# Reading a minibinder's interface with an mRNA interferase

The target, an mRNA interferase from Planctomycetota, possibly one domain of it: MKRPSRGQVWLVNLEPVVGHEQGRVRPALVLSDDVLNHGPSGLVTVLPVTTRRRDIPLHLPLQAGTGGLDQDSWVLCDQVRTISRRRLLRSYGSVDKSVMSAIEELVRVALGL

The starting minibinder, 79 residues long: DESAWIVTTRSPRELERSIADLRESARELRGFAREAARRGWREYFRAYAKHALLNLLALGVARVNLRLARARDRALGRQ

Co-folded model of the target and the binder:
Amino acid sequence: MKRPSRGQVWLVNLEPVVGHEQGRVRPALVLSDDVLNHGPSGLVTVLPVTTRRRDIPLHLPLQAGTGGLDQDSWVLCDQVRTISRRRLLRSYGSVDKSVMSAIEELVRVALGL
Amino acid sequence: DESAWIVTTRSPRELERSIADLRESARELRGFAREAARRGWREYFRAYAKHALLNLLALGVARVNLRLARARDRALGRQ
């Protein structure tokens, strides 16, 4: 069984929400440290990934092919989620260190750090 | 303009759900951090405490965004 690691893109089962939206299975980037990812909590912290362009500075563009994604995508650095590891369905691939550094910077901005 | 990035595109309902999730996750991570501290598991403690703090900071931002989203909806005559 493949373990999630920081910098990997995974297909995740994001919880269906009650009301006017549909539950979604969508890509997400693993932000949490591997100590947490592989530890006993069963939790990982992720950032959702979307193919919808909104031109928001906190949404980091990923070119098609990055992280194993076949379409241009955006990492939603302002929408941190912590979820059960069981919600991670399959891995796409990894982003490189320079992409992770950019993501970390945008998350710091989003949190006011 | 720097003020433009503060305005969230999420609805008040989406933000309320995010707030609930972040609060629950922060509580869970703090519990694991306390257990790691009791056992002397330094690496686990640091990871759990760090991510508990991350969730608490994200919670604070989400609460500000909820106030902004509600004000936006009132100004636009939305629910």

The binder addresses the site with an N-terminal loop and two helices. Helix 1 lies against the target's S41, L43 and T82. Helix 2 runs from the target's V35 and P40, past D33 and L36, to L111 and L113. Every structure here, and every gain, loss or tie in binding, is computed rather than measured. Each round makes swaps in the working design, the best binder so far.

## The N-terminal loop and the middle of the interface

Could you tell me whether S3P improves this binder's affinity? Yes, predicted affinity improves. Neither serine nor proline at this loop position holds a steady contact with the target, and the binder's S25 even loses its hydrogen bond to the backbone of target T82. Proline may stiffen the loop, but the contacts do not explain the gain. P3 enters the working design.

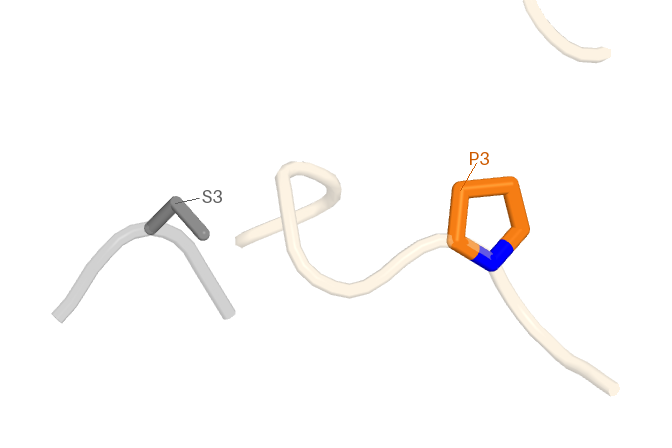
S3P, with the old binder laid onto the new pose and no target residue near enough to draw; close-ups show the old side chain in gray, the new in orange and target residues in blue. Each close-up shows one of several predicted models, with close polar atoms joined by dashes; the text counts only contacts that most of the models share.

Would you estimate that T9D + H51N improves, impairs or maintains binding? It likely improves it, by the prediction. In the binder's loop, T9 rests against target R54 and I56 and hydrogen-bonds to R54. D9 keeps that packing and forms a salt bridge with the arginine. On helix 2, H51 touches target S32, D33 and L36, with a hydrogen bond to the D33 backbone. The smaller N51 keeps L36 and bonds to target T45 instead.

Helix 1 adjusts too: S25 trades packing on target T82 for its earlier backbone bond, L29 reaches T82, and F32 reaches target L43. Either swap could be responsible for the gain, and both are kept.

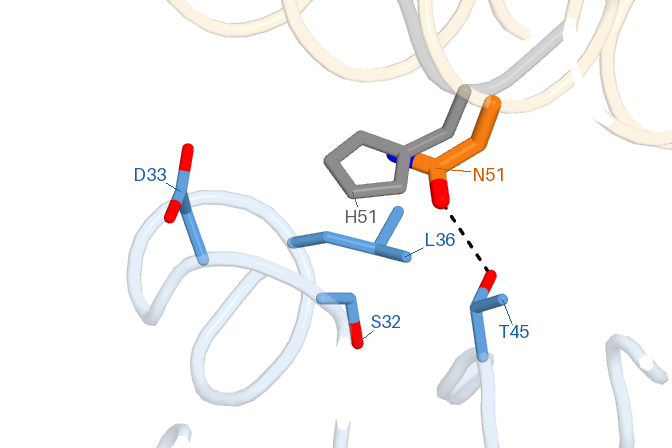
H51N beside target S32, D33, L36 and T45.

Does E24R weaken the interaction? No, the modelled interaction is essentially unaffected. This helix 1 position has no lasting contact with the target as either residue, so the reversed charge presumably has nothing to act on. E24 stays.

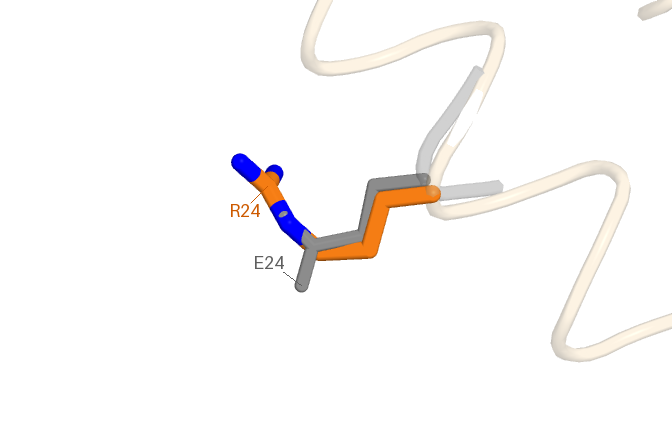
E24R, with no target residue close enough to show.

Does D9N + N51H make this a better binder? No, it is predicted to be a worse one. The neutral N9 still touches target I56 but loses R54 and the salt bridge. H51 returns to target S32 and D33 and gives up the bond to T45, while the binder's L29 and F32 lose their newly won contacts. This suggests that the charge at 9, the asparagine at 51, or both are useful. We keep D9 and N51.

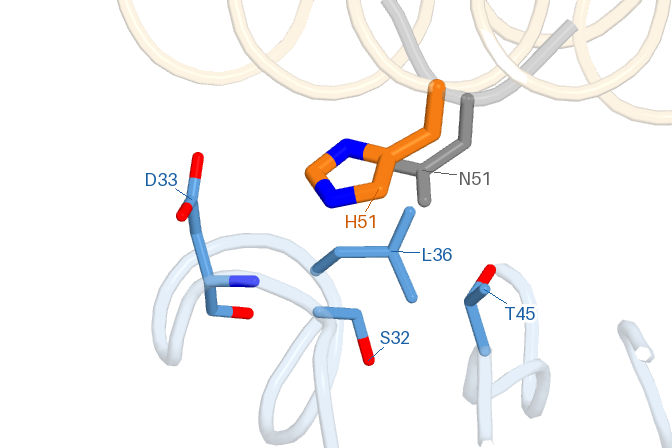
N51H with target S32, D33, L36 and T45.

## Around the target's L43 and T82

Is binding enhanced by W5L + S25N? No, computed binding is diminished. The binder's W5 lies against target A110 and G112, and the smaller leucine holds neither. On helix 1, N25 keeps the hydrogen bond to the backbone of target T82 and also packs against that residue, but the binder's L29 loses touch with it. The cost could come from losing the broad tryptophan ring or from crowding near T82. Neither swap is kept.

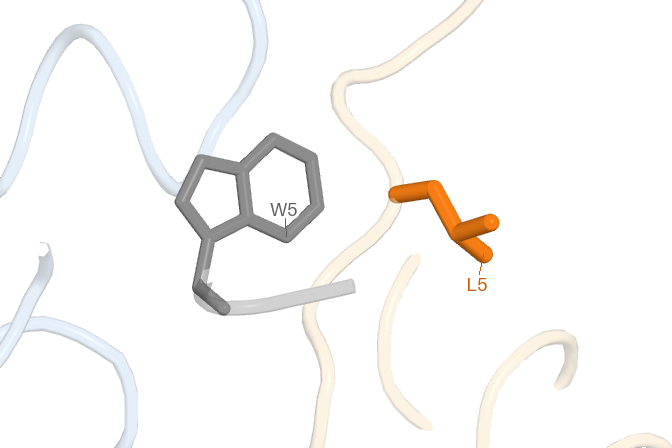
W5L, with the old binder laid onto the new pose and no target residue within drawing range.

Is binding gained or reduced with L29K + Y48K? It is sharply reduced in the prediction, and the binder no longer settles into a reliable pose. L29 on helix 1 had covered target L43 and T82, and Y48 on helix 2 had covered target L36 and S41. Lysines would bring charge onto this largely nonpolar patch, a plausible cause, though we cannot divide the blame. The working design stands.

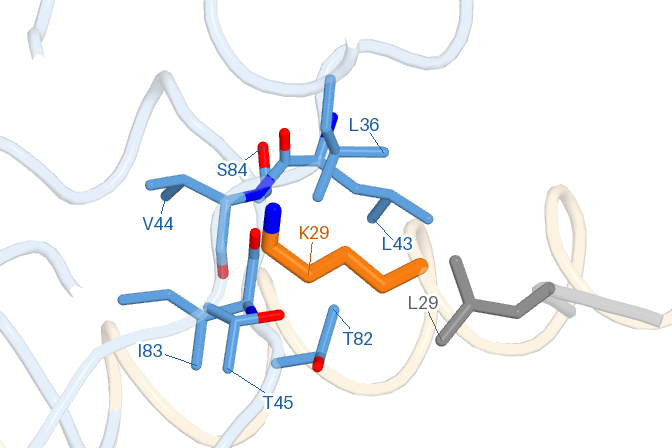
L29K, with the variant laid onto the earlier design's pose, among target L36, L43, V44, T45, T82, I83 and S84.

Can you tell me whether L29F + R67P improves affinity? Yes, the predicted affinity rises. F29 keeps leucine's contacts with target L43 and T82 and extends to L36, as a larger hydrophobic side chain might. Position 67, on helix 2, has no steady target contact before or after.

Elsewhere, the binder's R10 gains a hydrogen bond to the backbone of target D78, and its L54 reaches target V80. S25 goes back to packing on target T82 without the bond, and N51 lets go of target L36. Better filling by the ring is an attractive explanation, but proline can bend or break a helix, and its share is unknown. Both swaps join the working design.

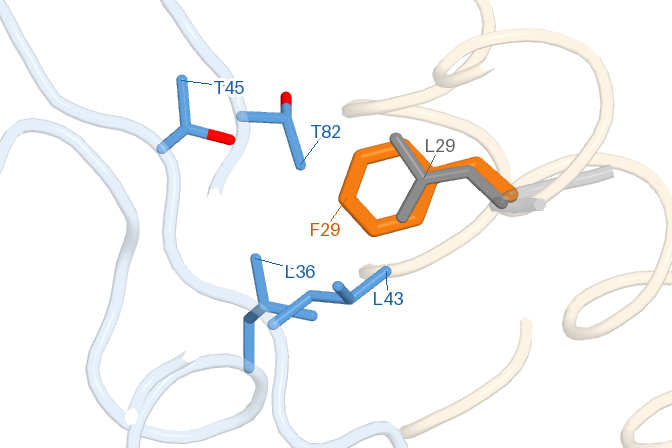
L29F against target L36, L43, T45 and T82.

## The binder's ends, its connecting loop and the target's L111

What is your estimate for W41E + E43A: improved, impaired or maintained? Binding is likely maintained, according to the model. The binder's position 41, in the loop between the helices, holds no target contact as tryptophan or glutamate. Its position 43 only grazes target V35, with either side chain. Little seems to be at stake here, and the pair is not adopted.

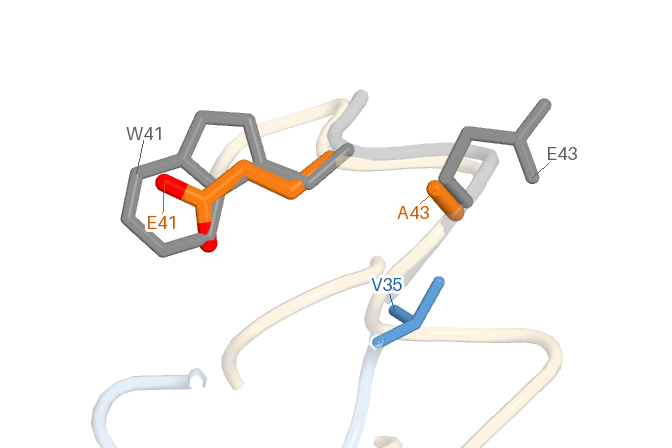
W41E + E43A, shown with target V35.

Does D1S weaken the interaction? No, it is expected to stay much the same. The binder's first residue makes no stable contact with the target, with or without its acidic side chain. D1 remains.

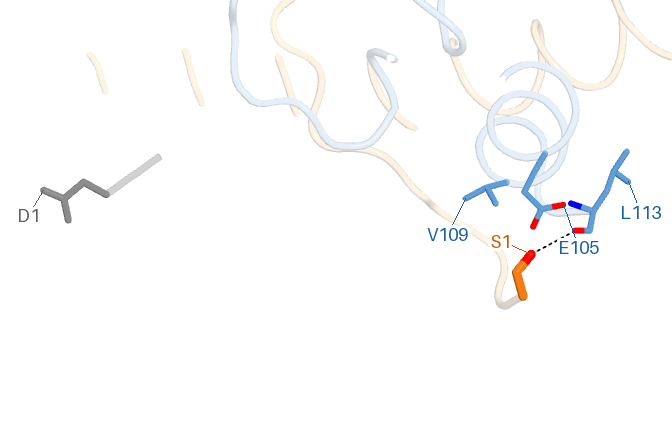
D1S, with the old binder laid onto the new pose, and target E105, V109 and L113.

Does L54D give us a better binder? No, a far worse one by prediction, with no dependable pose. The binder's L54 sits on helix 2 against target V80 and L111. Aspartate is shorter and charged, so it probably both leaves a gap and pays for shedding water beside those nonpolar residues. As the only swap in this round, it accounts for the loss. L54 stays.

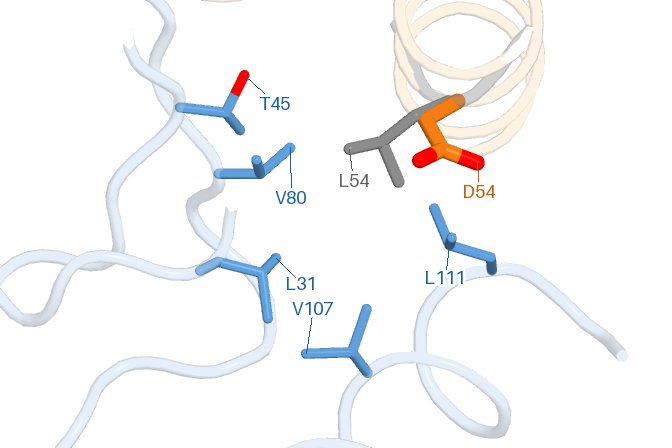
L54D, with the variant laid onto the earlier design's pose, near target L31, T45, V80, V107 and L111.

Is binding enhanced by D1S + A71R? No, predicted binding is essentially unaltered. Position 1 again holds no contact, and position 71, far along helix 2, engages the target as neither alanine nor arginine. We carry neither forward.

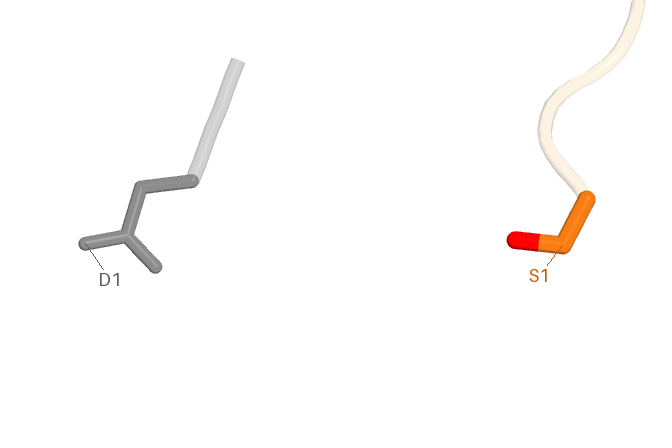
D1S, with the old binder laid onto the new pose and no target residue near enough to appear.

## Along the two helices

Is binding gained or reduced with E24R, now that F29 and P67 are present? Neither; computed binding is about unchanged. Both glutamate and arginine still lack a steady partner on the target, so E24 is retained.

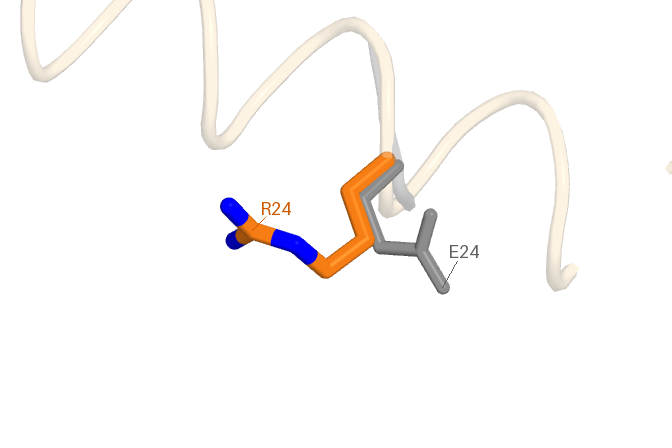
E24R, with no target residue in range to be drawn.

Would you tell me whether F32K + Y48R improves affinity? No, predicted affinity drops steeply, and no convincing pose emerges. The binder's F32 had pressed on target S41 and L43, and its Y48 on target L36 and S41. Flexible, charged chains probably substitute poorly for flat rings here. Both charged replacements of Y48 have come with a second swap, so its own importance remains an inference. The rings stay.

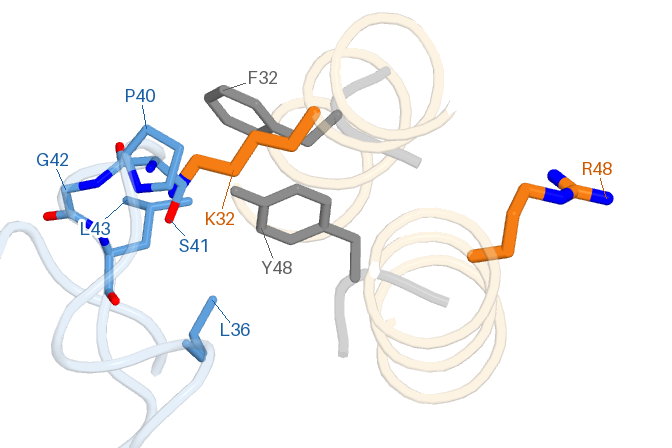
F32K + Y48R, with the variant laid onto the earlier design's pose, beside target L36, P40, S41, G42 and L43.

Do you estimate that A52E improves, impairs or maintains binding? The prediction is that it likely maintains it. Although it neighbors the binder's N51 on helix 2, position 52 has no steady target contact as either residue. A helix turns about 100 degrees per residue, so neighbors can face quite different surroundings. We leave A52 in place.

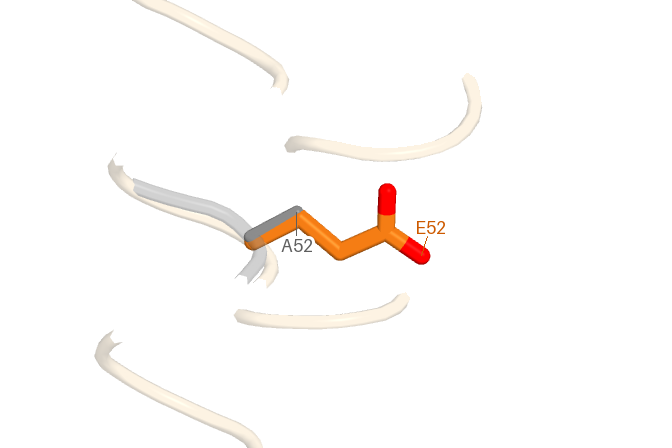
A52E, with no target residue close enough to include.

Does S25L weaken the interaction? Yes, the modelled interaction weakens greatly, and the pose becomes uncertain. The binder's small S25 fits against target T82. Leucine is bulkier and its side chain cannot hydrogen-bond, so it may not suit this close approach. The polar asparagine preserved a pose earlier, though that variant also fared worse. S25 is kept.

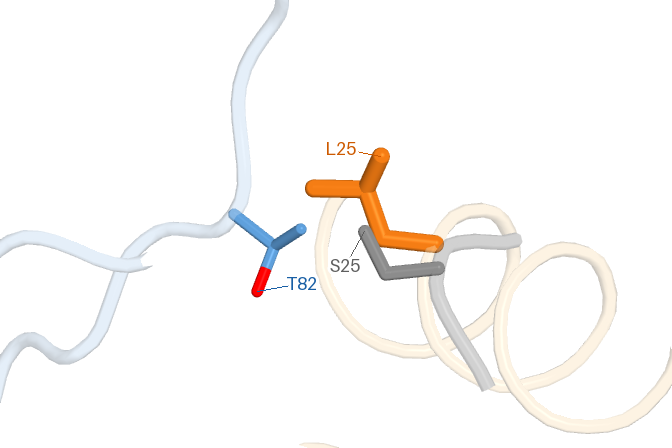
S25L next to target T82.

Does E24R + A71R make a better binder? No, it is predicted to be no different. Neither new arginine, one on each helix, finds a lasting target contact, and extra positive charge by itself appears to buy nothing. The working design is unchanged.

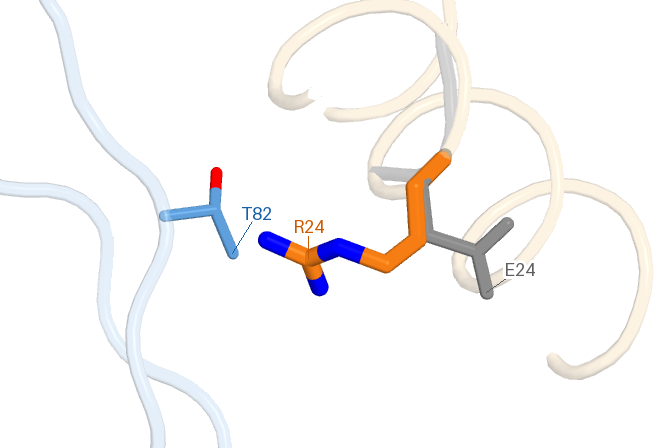
E24R, drawn with target T82.

Is binding enhanced in the I6L + E24R variant? No, it is essentially unaltered in the model. The binder's loop residue 6 only changes its branching, and neither it nor residue 24 holds the target before or after. These swaps are set aside.

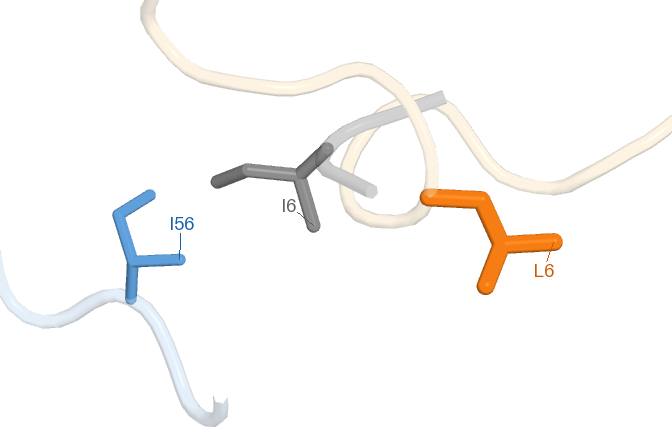
I6L, drawn with target I56.

Is binding gained or reduced with Y44Q + A58I? Predicted binding is heavily reduced, leaving no trustworthy pose. On helix 2, Y44 had spread over target V35, G39 and P40, while A58 only brushed target V80 and L111. Glutamine removes a broad ring, and isoleucine adds bulk where there may be little room. Either could be the cause, and neither is kept.

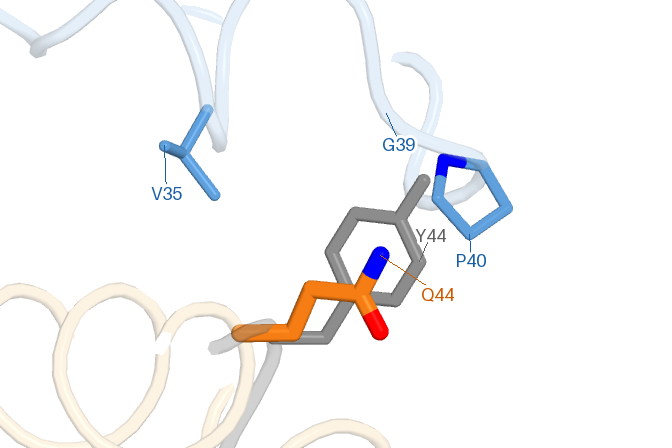
Y44Q with target V35, G39 and P40.

## The interface as a whole

The best design overall carries S3P + T9D + L29F + H51N + R67P: DEPAWIVTDRSPRELERSIADLRESAREFRGFAREAARRGWREYFRAYAKNALLNLLALGVARVNLPLARARDRALGRQ

It is predicted to bind far better than the starting design, and its interface is modelled with confidence.

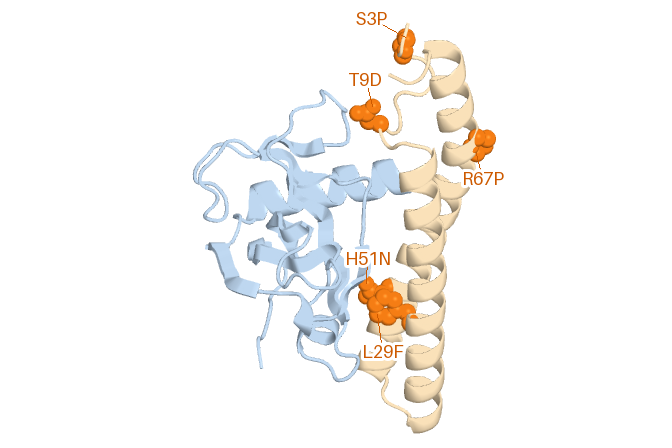
The final complex, with the target in pale blue, the binder in pale orange and the side chains that differ from the start as orange spheres.

So what does this target want? The predictions favor broad nonpolar coverage. Binder F29, F32 and Y48 supply rings over target L36, S41 and L43, while binder Y44 and A47 cover target V35. Binder L54 meets target V80 and L111, and binder L57 and V61 continue along L111. Of these, only position 54 is tested by a lone swap, and A47, L57 and V61 are never varied.

The favored polar residues have specific partners: binder D9 with target R54, N51 with target T45, and the untested R10, K50 and N55 with the target's D78 backbone, D33 and T82. Position 25 does best as a small serine. The prolines at 3 and 67 belong to the favored design, though no direct contact explains them.

The predictions argue against aspartate at binder position 54 and leucine at 25. Less directly, they discourage charge at 29, 32 and 48, loss of the rings at 5 and 44, and added bulk at 58. The swaps tried at binder positions 1, 6, 24, 41, 43, 52 and 71 make little predicted difference.